Side-chain substitutions in a nanobody directed at thioredoxin

The target was thioredoxin from Sphingomonadales: MAAKITDITGMDFATATADGAAMVLLDLWSPTCAPCKALAPILEDLAADFAGEVQVYKADVSRDQALAERFAARSLPTLALCRGGVEIDRIVGLRSRAQLTLWLESHL

The starting nanobody, numbered sequentially along its chain, was: QLQLVESGGGLVQAGGSMRLSCAASGSIIGYDMGWHRQAPGKQRELVAAIGDEIIWYDDSVKGRFTISRDNTKNTVYLQMNSLKVEDTAVYYCARSNFSGPITIYWGQGTQVTVSS

Structure prediction before any mutation:
Amino acid sequence: MAAKITDITGMDFATATADGAAMVLLDLWSPTCAPCKALAPILEDLAADFAGEVQVYKADVSRDQALAERFAARSLPTLALCRGGVEIDRIVGLRSRAQLTLWLESHL
Amino acid sequence: QLQLVESGGGLVQAGGSMRLSCAASGSIIGYDMGWHRQAPGKQRELVAAIGDEIIWYDDSVKGRFTISRDNTKNTVYLQMNSLKVEDTAVYYCARSNFSGPITIYWGQGTQVTVSS
Repeated sequence: MAAKITDITGMDFATATADGAAMVLLDLWSPTCAPCKALAPILEDLAADFAGEVQVYKADVSRDQALAERFAARSLPTLALCRGGVEIDRIVGLRSRAQLTLWLESHL
Repeated sequence: QLQLVESGGGLVQAGGSMRLSCAASGSIIGYDMGWHRQAPGKQRELVAAIGDEIIWYDDSVKGRFTISRDNTKNTVYLQMNSLKVEDTAVYYCARSNFSGPITIYWGQGTQVTVSS
């Protein structure tokens, strides 16, 4: 089974991710975003592959203006990579599993 | 202003087939084109989408529905096979851009009714 990605829509980012891994990947998406839908199964695979190293979260920005503003999510999907509560990198747009794997590995 | 006009809806018996069309008044190249549906009392949901690099289907329709497009006609199609009563909804065409300021243009919708 693929690992479940925790939905933090409407939650405070620091609080919701406090008990997770030191490195956090936040998927900023919306229900009407087709590339966001296409990305979802890839992120499930990554959550399993990087368990213990990167913890994956998601938030529906159509229902969470505060998170959208904090991460400046002006395009979707936005993948924000954080360490210690601070964004260290991001990717905007759909990417392959291989591209995202290499990207995450480059930060480990 | 961009206009999207859906056609092809109507009444069909369960197990039957229907093809929806969505004619756009402008180019669909470079955009995500989608079919959404809204059943009475439910939220509008994305059913199928086609873009330059993606084709996506909701699990409830995978294997039964096929999205396609004709860029020269600025038209998107939804072929619906093996229709079920739960497919009954208003079907909306949408043209979307998510790679800059997010924009979504909606059609007015076409009713699909699947009878047992």

All structures and outcomes described here were computed from models of the interface, not measured.

1. The first mutant, G to Q at position 100 in CDR3, was predicted to leave binding essentially unchanged. Glutamine kept the backbone hydrogen bond to target S75 and added contact with target R74, while binder D32, L46 and I104 gained contacts elsewhere. The extra contact brought no evident benefit, and the starting design remained the running best.

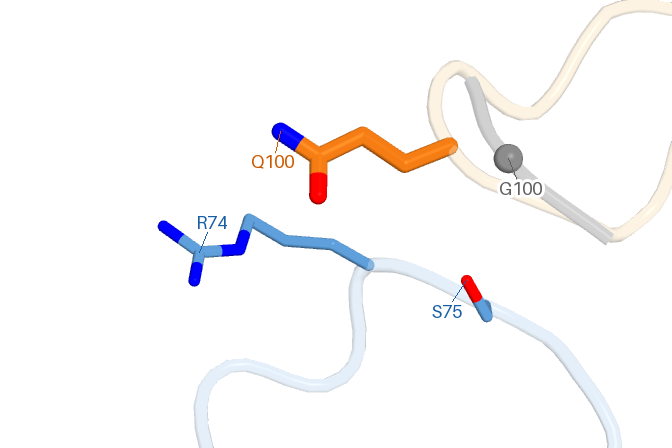
G to Q at position 100, with the old side chain in gray, the new one in orange, and target R74 and S75 in blue. These views use one predicted model apiece and draw its polar contacts as dashes; only those that persist from model to model count as bonds in the text.

2. Substituting W to R at position 56 in CDR2 was strongly disfavored by the calculation. Tryptophan had rested against target K37, whereas the mutant could not be placed reliably on the target. An aromatic ring suits a lysine neighbor, and replacing it with another positive charge may have introduced repulsion.

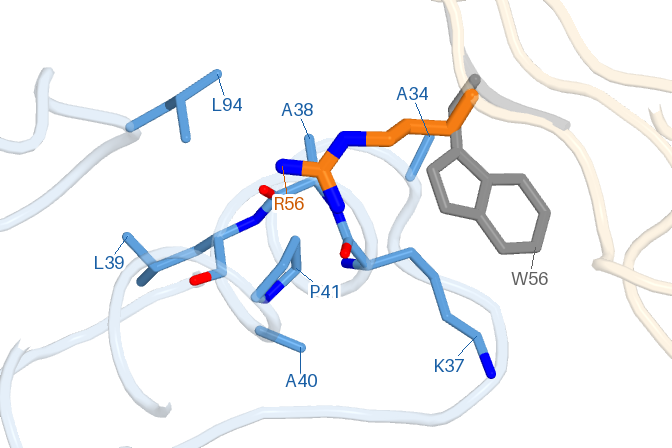
W to R at position 56, overlaid on the earlier pose near target K37, A38 and their neighbors.

3. The substitution I to L at position 104 in CDR3 was expected to have little effect on affinity. Isoleucine had only grazed target T32, and leucine, which branches farther from the backbone, met it more fully. The two isomers appeared interchangeable in this background, and I104 was retained.

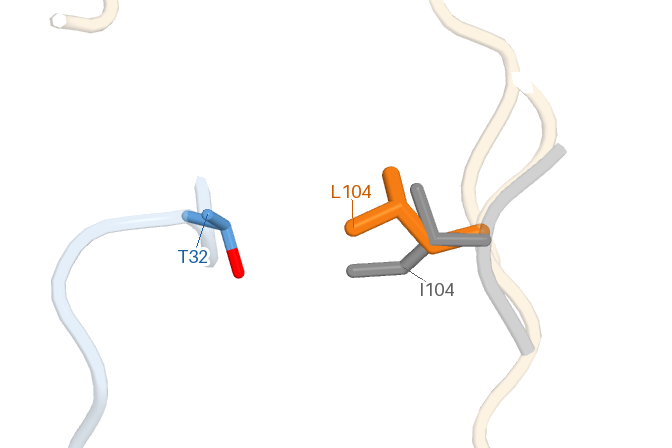
I to L at position 104, beside target T32.

4. Changing S to Q at position 99 in CDR3 was neutral in the calculation. Serine had brushed target S75, and the longer glutamine also reached target L76, V92 and G93, all only lightly. Binder D32 gained contact with target P35, but glutamine itself found no close fit and was not kept.

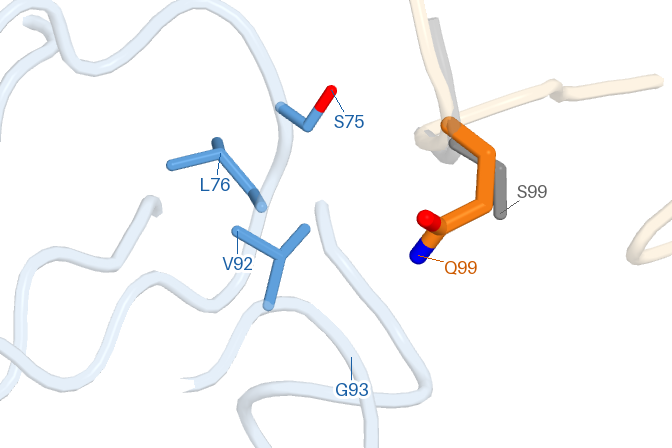
S to Q at position 99, with target S75, L76, V92 and G93.

5. The substitution I to F at position 54 in CDR2 was predicted to strengthen binding. Phenylalanine preserved the contacts with target A34 and P35 and extended to target A38 and L94, while binder D32 came against target P35. The larger ring probably covered this nonpolar patch of helix and loop more completely. This mutant became the running best.

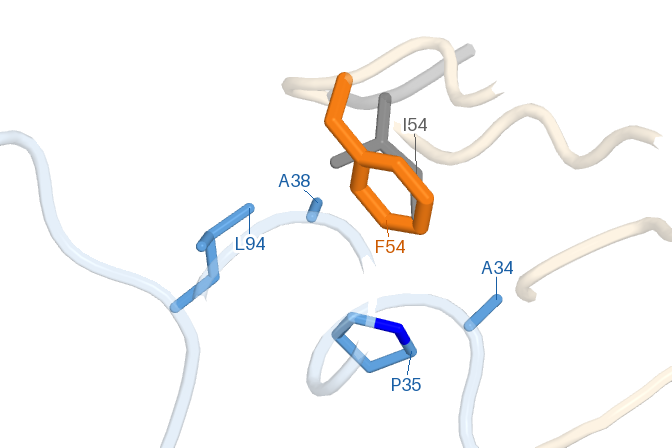
I to F at position 54, with target A34, P35, A38 and L94.

6. Changing D to Y at position 32 in CDR1 was predicted to stabilize the complex. Both residues lay against target P35, but an aromatic face is plausibly a better partner for proline than a carboxylate, which is costly to shield from water. Binder W56 also gained contact with target A38, and binder W106 with target T32. Y32 joined F54 in the running best.

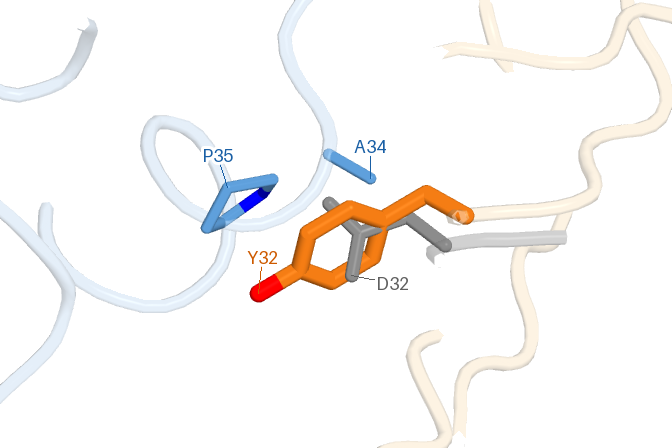
D to Y at position 32, beside target A34 and P35.

7. The substitution P to A at position 101 in CDR3 was expected to reduce affinity sharply. Proline had made only glancing contact with target R74, yet the mutant had no dependable binding pose. That contact does not explain the loss; proline's restricted backbone may instead have held the loop in shape.

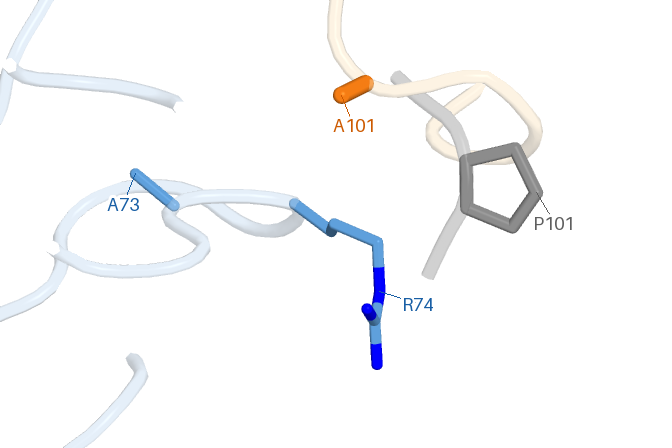
P to A at position 101, overlaid on the earlier pose near target A73 and R74.

8. Changing Y to M at position 32 was predicted to weaken binding greatly. Methionine touched target A34 as well as P35, but the nanobody shifted, and its F54 left target A34, P35 and A38 for target R95 and S96. The flexible chain may have favored an arrangement that drew F54 off the helix. Y32 was kept.

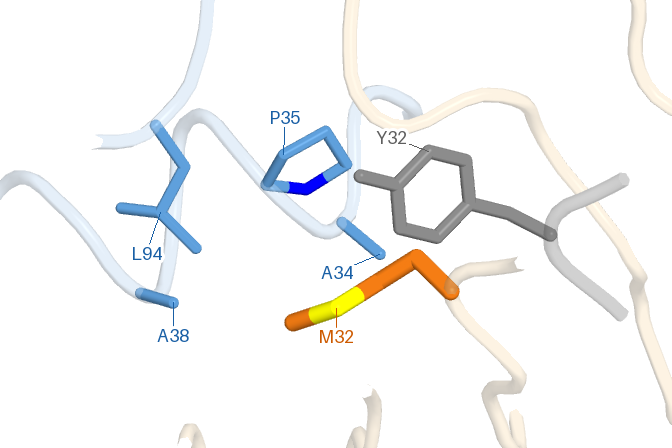
Y to M at position 32, with target A34, P35, A38 and L94.

9. The substitution F to P at position 54 was predicted to destabilize the complex severely. Proline made no persistent contact with the patch that phenylalanine had covered, probably because it lacked the reach. Binder H36 also lost target T32, and binder I102 lost target R74 and S75. New contacts from binder L46 and I55 did not compensate.

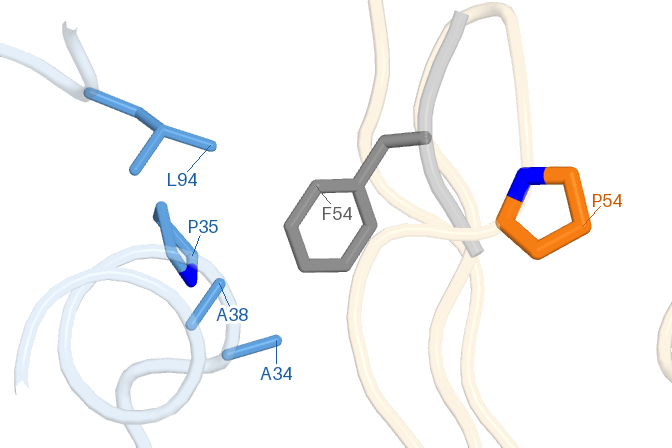
F to P at position 54, with target A34, P35, A38 and L94.

10. Changing I to N at position 104 was heavily disfavored by the calculation. No credible pose emerged, although isoleucine had scarcely met target T32. The contacts left this unexplained, though I104 may have helped to support the conformation of CDR3.

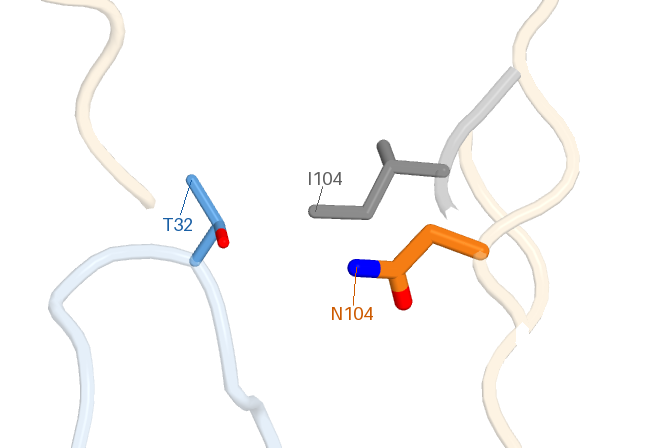
I to N at position 104, beside target T32.

11. The substitution I to Y at position 102 in CDR3 was expected to reduce affinity substantially. In the running best, isoleucine nestled against target R74, S75 and L76, whereas the mutant's placement was uncertain. The long, rigid ring was perhaps too bulky for the space beside this target loop.

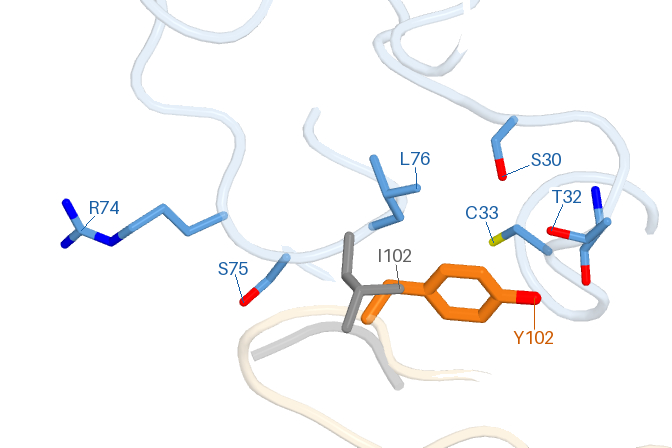
I to Y at position 102, overlaid on the earlier pose near target T32, C33, R74, S75 and L76.

12. The substitution G to Q at position 100, now in the presence of Y32 and F54, left predicted binding about the same. Glutamine again added contact with target R74 and preserved the hydrogen bond to target S75. That bond used the binder's backbone, which may explain why either residue served. G100 was retained.

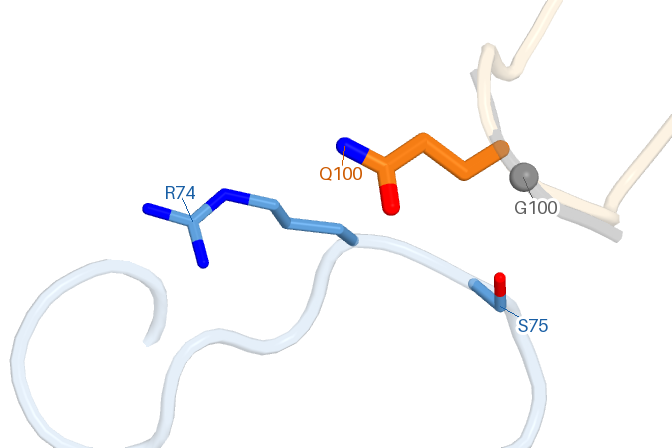
G to Q at position 100, with target R74 and S75.

13. Repeating I to L at position 104, also alongside Y32 and F54, was predicted to weaken binding drastically. The marginal contact with target T32 gave way to a complex that could not be modelled with confidence. The same substitution had been neutral in the starting design, so its effect appeared to depend on the surrounding sequence, for reasons the contacts did not reveal.

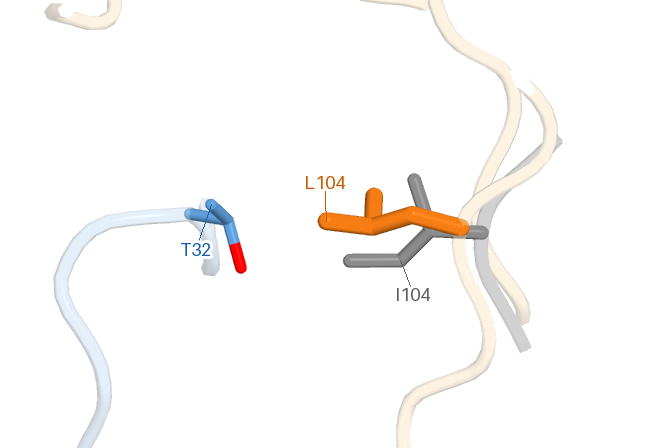
I to L at position 104, overlaid on the earlier pose beside target T32.

14. Changing I to E at position 102 was predicted to destabilize the complex greatly. Isoleucine had lain along target R74, S75 and L76, but the mutant found no well-defined pose. Although glutamate might in principle pair with the arginine, burying a charge beside the leucine probably cost more than such pairing could return.

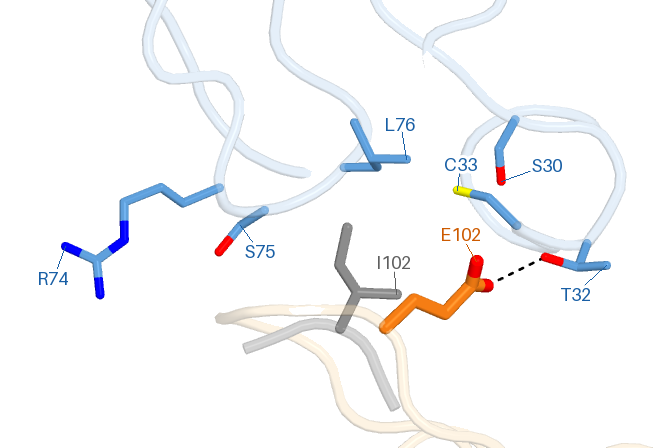
I to E at position 102, near target T32, C33, R74, S75 and L76.

15. The substitution F to Y at position 54 was strongly disfavored by the calculation. Tyrosine formed a hydrogen bond to the backbone of target A34 and stayed against target A34 and A38, but gave up target P35 and L94. Binder W106 also lost target T32. Accommodating the hydroxyl seemingly displaced the ring from more valuable nonpolar contacts.

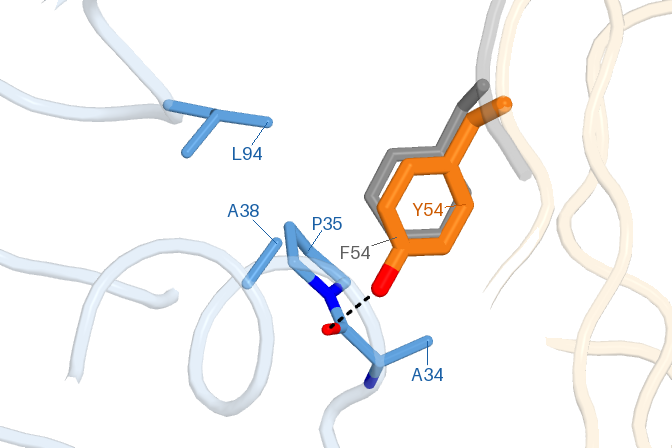
F to Y at position 54, with target A34, P35, A38 and L94.

16. Changing P to Q at position 101 was expected to reduce affinity steeply. Proline had only skimmed target R74, yet the mutant could not be positioned reliably. The similar results with small alanine and longer, polar glutamine supported the inference that proline mattered for loop geometry.

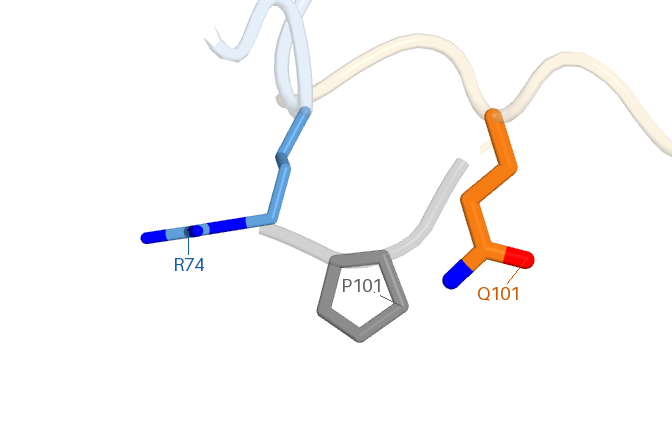
P to Q at position 101, overlaid on the earlier pose beside target R74.

17. The substitution F to Y at position 98 in CDR3 was predicted to weaken binding severely. Phenylalanine had sat among target T32, C33, P35 and L76, with a main-chain hydrogen bond to the backbone of target L76. The mutant gave no trustworthy pose, suggesting that this largely nonpolar site lacked room or a partner for the hydroxyl.

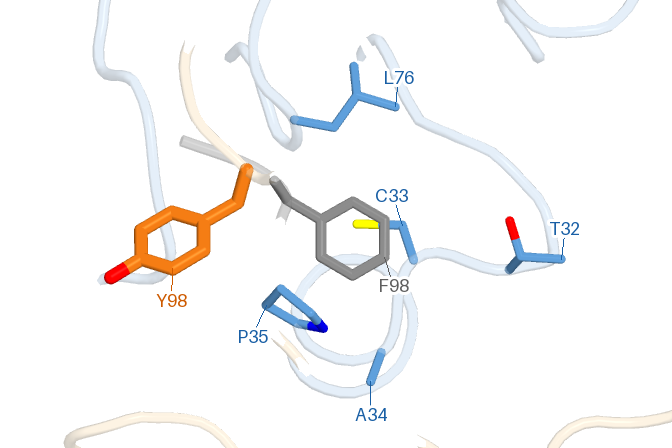
F to Y at position 98, with target T32, C33, A34, P35 and L76.

The best design overall was the sixth mutant, which combined I to F at position 54 with D to Y at position 32 and was strongly favored over the starting design by the calculation. Its sequence was: QLQLVESGGGLVQAGGSMRLSCAASGSIIGYYMGWHRQAPGKQRELVAAIGDEFIWYDDSVKGRFTISRDNTKNTVYLQMNSLKVEDTAVYYCARSNFSGPITIYWGQGTQVTVSS

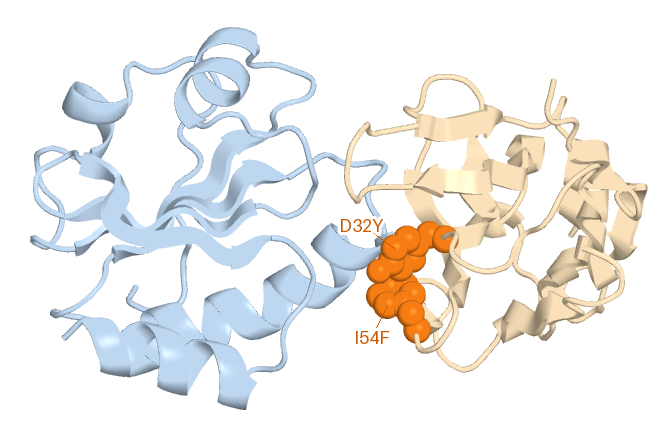
The final complex, with the target in pale blue, the binder in pale orange, and the substituted side chains Y32 and F54 as orange spheres.

Taken together, the predictions favored aromatic and aliphatic side chains fitted closely around target P35. In the confidently modelled final interface, binder Y32 lay against that proline, F54 spanned target A34, P35, A38 and L94, and binder W56 covered target K37 and A38. In CDR3, the preference was for phenylalanine at 98, between target P35 and L76, and for isoleucine at 102, along target R74 to L76. Backbone hydrogen bonds from binder positions 98 and 100 tied CDR3 to the same target loop. Framework residues completed the interface, with H36 and W106 against target T32 and L46 against target A34.

The predictions also favored keeping binder P101 and, in the final background, I104, despite their slight contact with the target. They argued against hydroxyls on the rings at binder positions 54 and 98, proline at 54, methionine at 32, arginine at 56, and a bulky ring or negative charge at 102. Glutamine at 99 or 100 reached more of the target without predicted gain, suggesting that the fit of a contact mattered more than its mere presence.